Tuning a minibinder against a nucleoside deaminase

The target is a nucleoside deaminase from Gemmatimonadaceae, possibly a single domain of it.

Target sequence: MQLALNEARRALHVGEAPIGCVLLDADGSVIGAGHNAMRETGVVTAHAEMKAFEAAANKVLPGQSYTLVTTLEPCVMCTGAAMLAGVTTIVYGLKAPADAGTARVEPPDSPNATAPAVIGQVGAAESRALFHQWLEMHGDDESRCEQRLFIDQLLALTDEVVSGESTKPTATRARPNSESPLCPQ

Starting binder sequence: GLSDEEAMNEAIRLLWNVNILEAKKFLKDEYGASDEIADELMFFLLDVMTDQELLSKFDVIYDEEDGEYYVYKKPEANEILEEFKKIAEKNR

All structures and binding outcomes here are computed predictions, not measurements.

What does L15I+V18T do to the starting binder? The modelled interaction gets much stronger, and this design becomes the parent, on which further mutations are made. The starting binder has no reliable placement on the target. Now I15, in the binder's first helix, rests against target R9 and makes a backbone hydrogen bond to it. T18, in the loop that follows, also hydrogen bonds to R9, touches target A129 and L130, and makes a backbone hydrogen bond to target Q133. Threonine offers a hydroxyl that valine lacks, which may suit the arginine, but either mutation could be responsible.

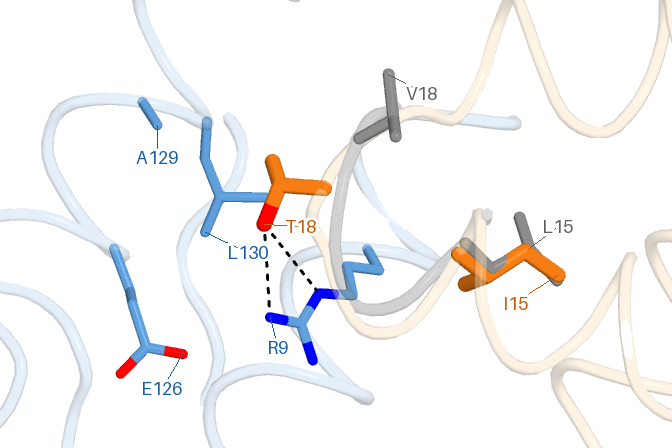
L15I+V18T beside target R9, E126, A129 and L130, with old side chains in gray, new ones in orange and target residues in blue. Here and below, any dashes link polar atoms that lie close in one sampled model; a bond that most other predictions lack is treated as absent in the text.

How does the parent respond to Q52Y+Y69R? It is predicted to bind far more weakly and loses its defined position. Q52, in the binder's fourth helix, lies against target L3 and V30 and hydrogen bonds to the target backbone at G28 and V30. Y69, on the binder's second strand, hydrogen bonds to target Q2. A tyrosine ring probably cannot reproduce glutamine's amide bonds, though losing Y69 may matter as much.

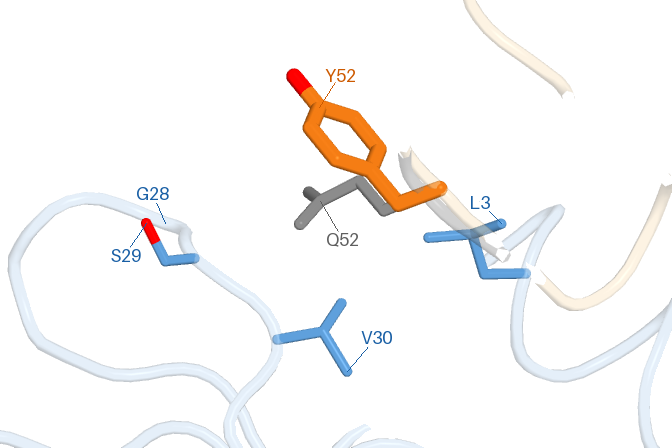
Q52Y near target L3, G28, S29 and V30.

What about T50W? The modelled interaction gets much weaker. T50, in the binder's third helix, nestles among target N6, E7 and R10 and hydrogen bonds to R10. Tryptophan yields no dependable complex, perhaps because it is too bulky for this polar spot.

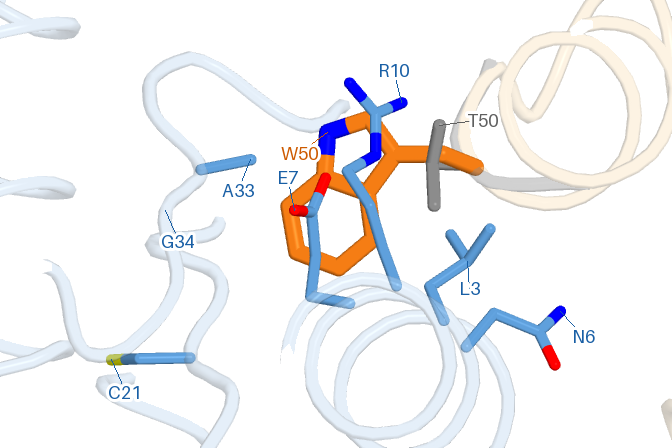
T50W with nearby target residues, including N6, E7 and R10.

What follows from T18I+D47P+L55V? Predicted binding falls sharply, and the placement becomes uncertain. The binder gives up the T18 hydroxyl beside target R9 and the salt bridge from D47 to target R10, while proline may distort its third helix. Binder L55, in the fourth helix, only grazes target L3 and N6, making it a less likely cause.

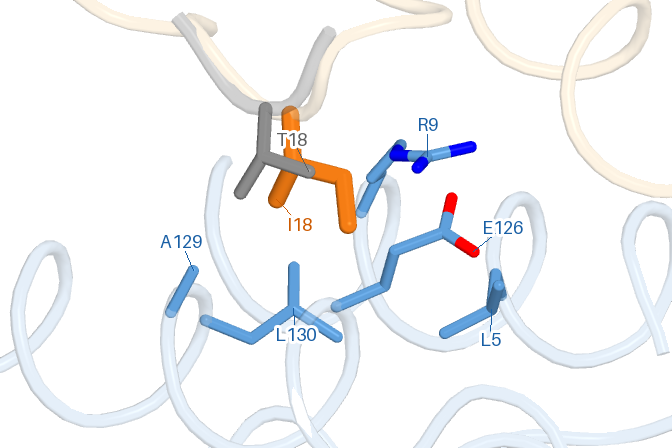
T18I among target L5, R9, E126, A129 and L130.

And M49N on its own? This variant is predicted to bind much more weakly, with no clear way of docking. M49, in the binder's third helix, leans on target N6 and makes a backbone hydrogen bond to it. Asparagine keeps the backbone, so the loss probably involves methionine's long, flexible side chain, either at the interface or within the binder.

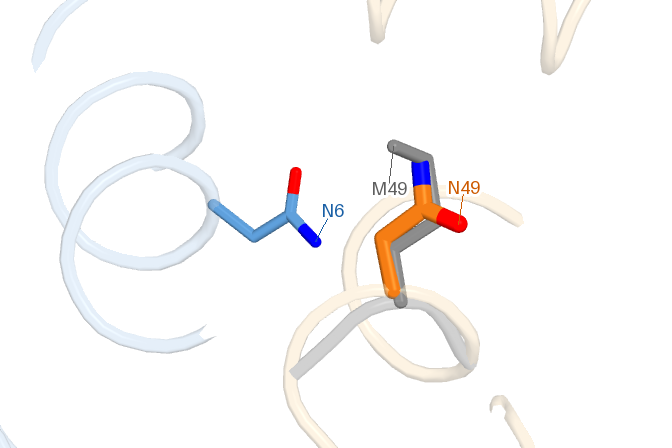
M49N next to target N6.

Where does W16F+T18G+N91S lead? The modelled interaction is far weaker, and the binder no longer settles in place. W16, in its first helix, touches and hydrogen bonds to target Q2 and makes a backbone hydrogen bond to target R9. Phenylalanine lacks tryptophan's ring NH, and glycine removes the T18 side chain from beside R9, so either could hurt. Binder N91, in the fifth helix, has no lasting target contact.

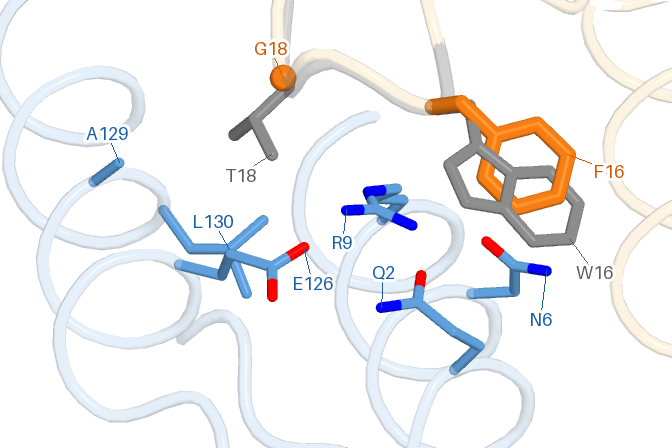
W16F+T18G with target Q2, N6, R9, E126, A129 and L130.

How does I20M+M42H fare? It is predicted to bind much more weakly, without a trustworthy placement. I20, in the binder's second helix, contacts target R9, L12, Q133 and M137, and M42, in the third, lies against target H13. Trading a branched side chain for a flexible one, or a nonpolar one for a polar ring, may loosen this packing.

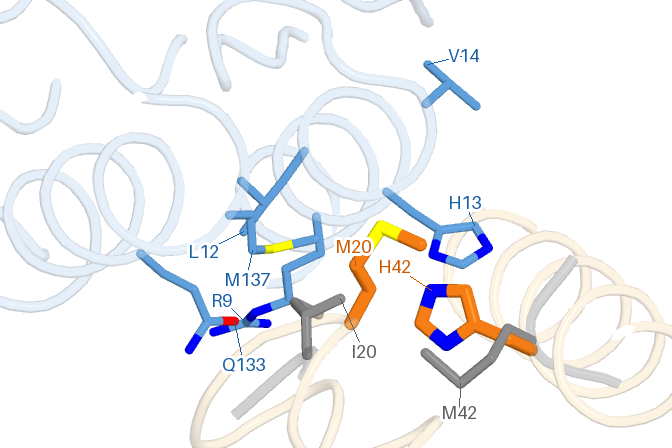
I20M+M42H near target R9, L12, H13, V14, Q133 and M137.

What happens with M42Y+M49L? The modelled interaction weakens greatly, leaving no well-defined complex. In the parent, these methionines meet target H13 and N6, respectively. A rigid ring or a branched chain may adapt to those surfaces less easily, although the trial cannot say which matters.

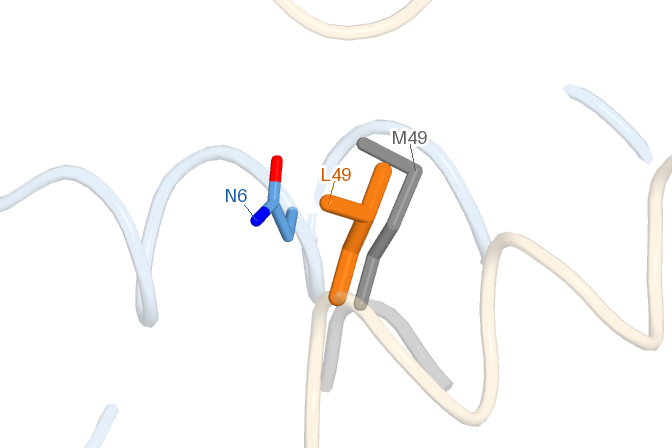
M49L beside target N6.

What is the effect of L21W? Binding is predicted to be far weaker. L21, in the binder's second helix, sits against target E136 and M137, whereas the variant finds no reliable position. Both side chains are hydrophobic, so size or shape is the likelier problem.

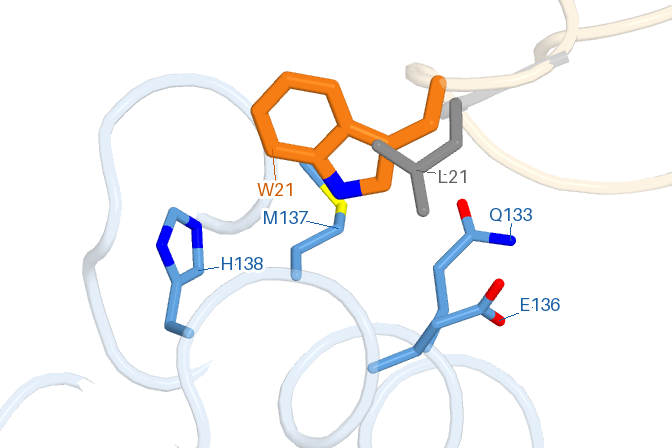
L21W with target Q133, E136, M137 and H138.

What comes of K24M+Y31F+D39E? The design is predicted to bind more tightly and becomes the parent. In the binder's second helix, K24 makes no lasting contact, but M24 reaches target H13. In the third, D39 only brushes H13, while E39, one carbon longer, rests against it and forms a hydrogen bond. Binder residue 31 has no steady target contact in either form.

Other contacts shift too. Binder T18 gains packing with target Q133, binder Q52 reaches target S29, and binder Y69 hydrogen bonds to target E126, while binder I20 lets go of target R9 and Q133. Fuller enclosure of H13 is a plausible reason for the gain, but no mutation is tested alone.

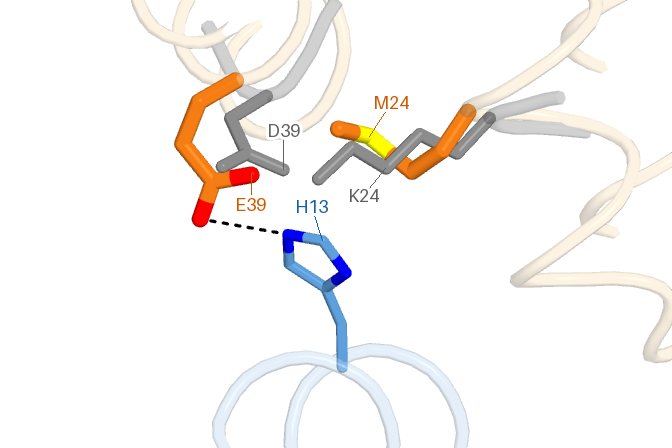
K24M+D39E around target H13.

How does this parent take T18Y+L21P+F43D? The modelled interaction gets much weaker, and docking becomes uncertain. Tyrosine replaces binder T18, a hydrogen bond partner of target R9. Proline replaces a helical leucine that touches target E136 and M137. In the binder's third helix, aspartate puts a charge where F43 covers target H13 and V14. Any of these could be costly.

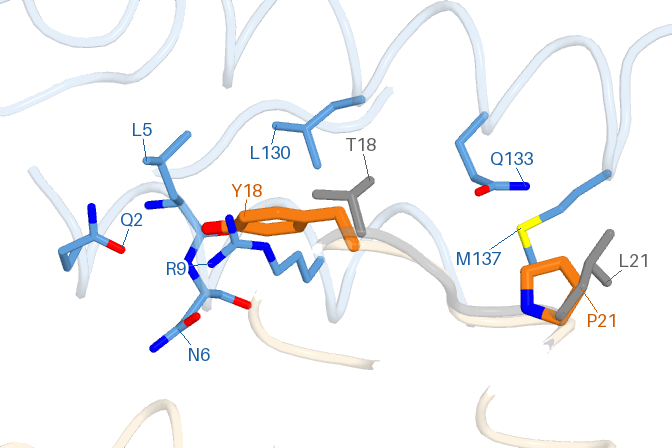
T18Y+L21P with target residues including R9, L130, Q133 and M137.

What does L21F+M24A change? The binder is predicted to bind far more weakly and has no settled position. Alanine is probably too short to reach target H13 as M24 does. Phenylalanine may fit poorly against target E136 and M137, which would agree with L21W.

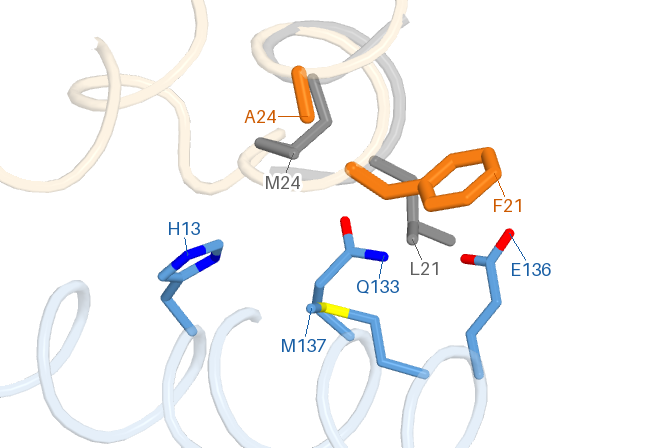
L21F+M24A near target H13, Q133, E136 and M137.

What about M42R+L55M+Y69N? Predicted binding drops steeply, and no reliable complex forms. Binder Y69 touches and hydrogen bonds to both Q2 and E126 of the target, a reach that asparagine probably lacks. Arginine also brings a charge to where binder M42 meets target H13. Binder L55 has only glancing contacts to lose.

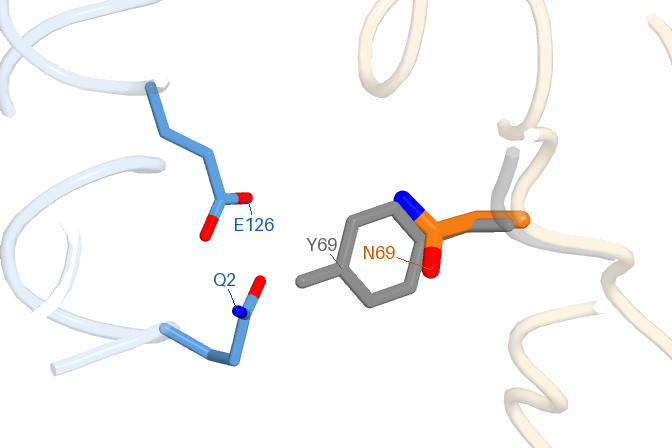
Y69N with target Q2 and E126.

How does T18F compare with the parent? The modelled interaction gets weaker, although the binder stays docked. Its F18 lies against target E126, A129 and L130 and makes a backbone hydrogen bond to target Q133, but the hydrogen bond to target R9 is gone. Elsewhere, binder L46 gains contact with R9, and binder Y69 loses its packing against target Q2. The ring's contacts apparently do not make up for threonine's polar bond.

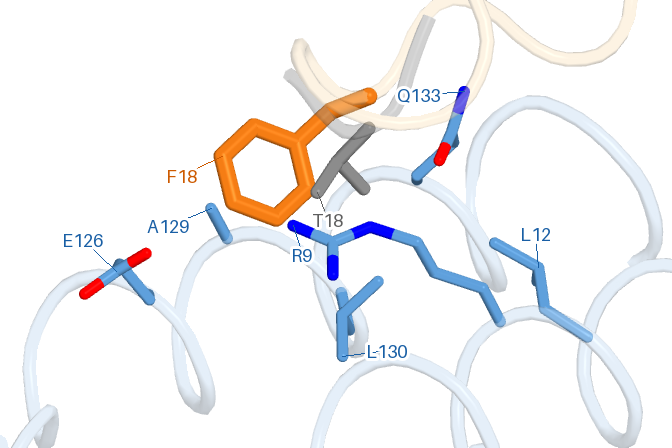
T18F among target R9, L12, E126, A129, L130 and Q133.

What results from W16F+T50R? This pair is predicted to bind much more weakly, with no clear placement. Phenylalanine cannot supply a side-chain hydrogen bond to target Q2. Binder T50 touches target N6 and E7 and hydrogen bonds to target R10, so an arginine there may crowd the site or repel R10.

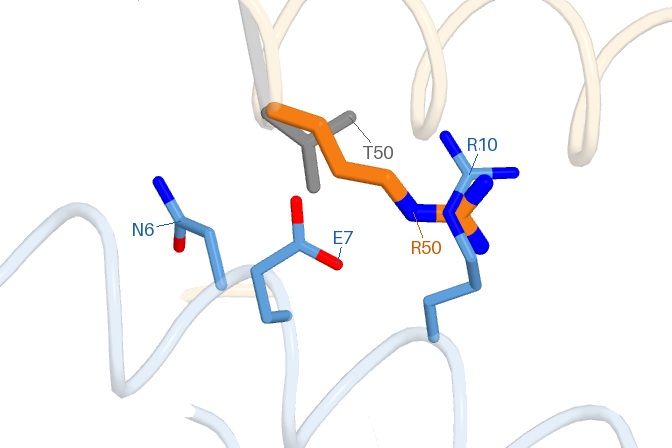
T50R beside target N6, E7 and R10.

And I15V+L46G+L55S? The modelled interaction is again far weaker, and the complex is poorly defined. Valine shortens binder I15 where it meets target R9. Glycine removes the L46 side chain that lies across target R10 and H13, and may destabilize the binder's third helix. These look more damaging than changing the peripheral binder L55, but the effects are not separated.

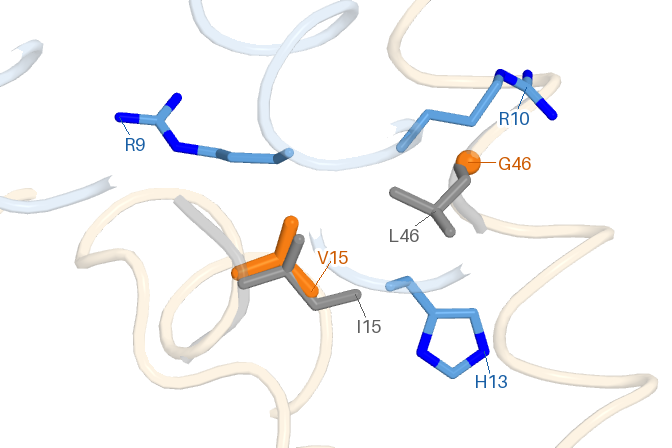
I15V+L46G with target R9, R10 and H13.

What does W16Y+E39L+M49T do? It makes predicted binding much weaker and leaves the placement in doubt. Leucine cannot keep the hydrogen bond from binder E39 to target H13. Tyrosine may not match tryptophan's fit against target Q2 and N6, and threonine may lose methionine's packing against N6.

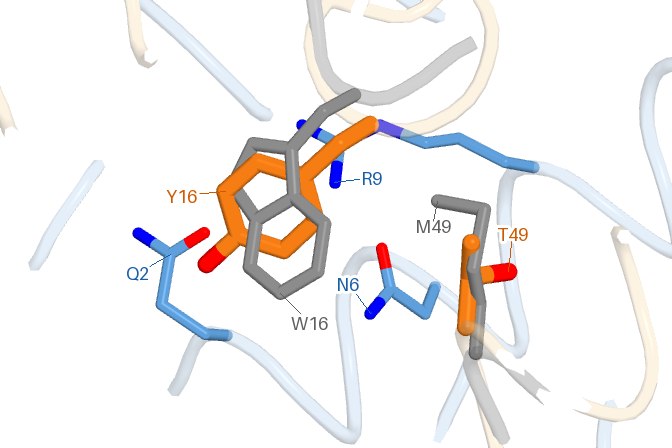
W16Y+M49T near target Q2, N6 and R9.

How does F43M fare? The modelled interaction gets stronger, and the mutation is kept. Binder F43 touches target H13 and V14, whereas M43 touches only V14. A flexible nonpolar chain may sit there more comfortably, but the contacts alone do not explain the gain.

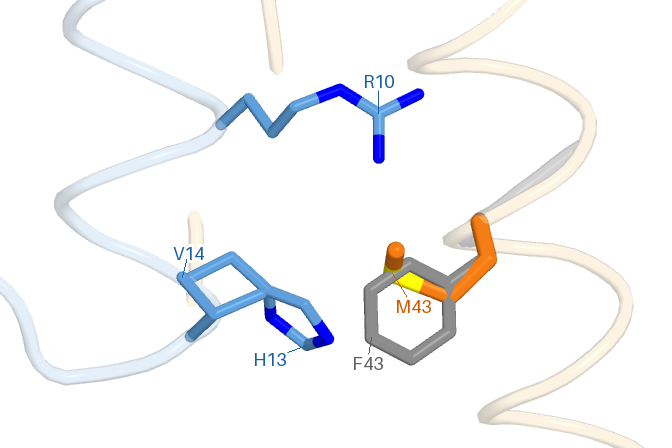
F43M beside target R10, H13 and V14.

The best design overall carries L15I+V18T+K24M+Y31F+D39E+F43M. It has a confidently modelled interface and is predicted to bind far more tightly than the starting binder.

Final binder sequence: GLSDEEAMNEAIRLIWNTNILEAMKFLKDEFGASDEIAEELMMFLLDVMTDQELLSKFDVIYDEEDGEYYVYKKPEANEILEEFKKIAEKNR

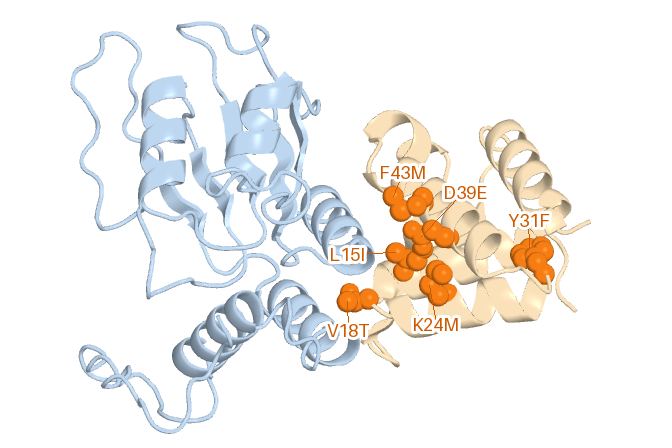
The whole final complex, with the target in pale blue, the binder in pale orange and side chains that differ from the start as orange spheres.

The predictions favor a binder that follows the target's helical face from Q2 to V14 and also reaches its helical residues from E126 to M137. On the polar side, they favor binder T18, alongside I15, at target R9, an acidic D47 at target R10, and the longer acid E39 at target H13. Binder W16 and Y69 offer hydrogen-bonding rings to target Q2, with Y69 also reaching target E126, and binder Q52 offers an amide to the target backbone at G28 and V30.

For packing, the predictions favor nonpolar side chains without rings: binder I20, M24, M42 and L46 around target H13, binder M43 at target V14, binder L21 at target E136 and M137, and binder M49 at target N6, next to a small T50. Single mutations support the choices at binder positions 18, 21, 43, 49 and 50, while the rest depend on contacts and combined mutations. The predictions argue against large rings at binder positions 18, 21 and 50, against a short polar residue at 49 and, less directly, against proline or glycine in the contacting helices.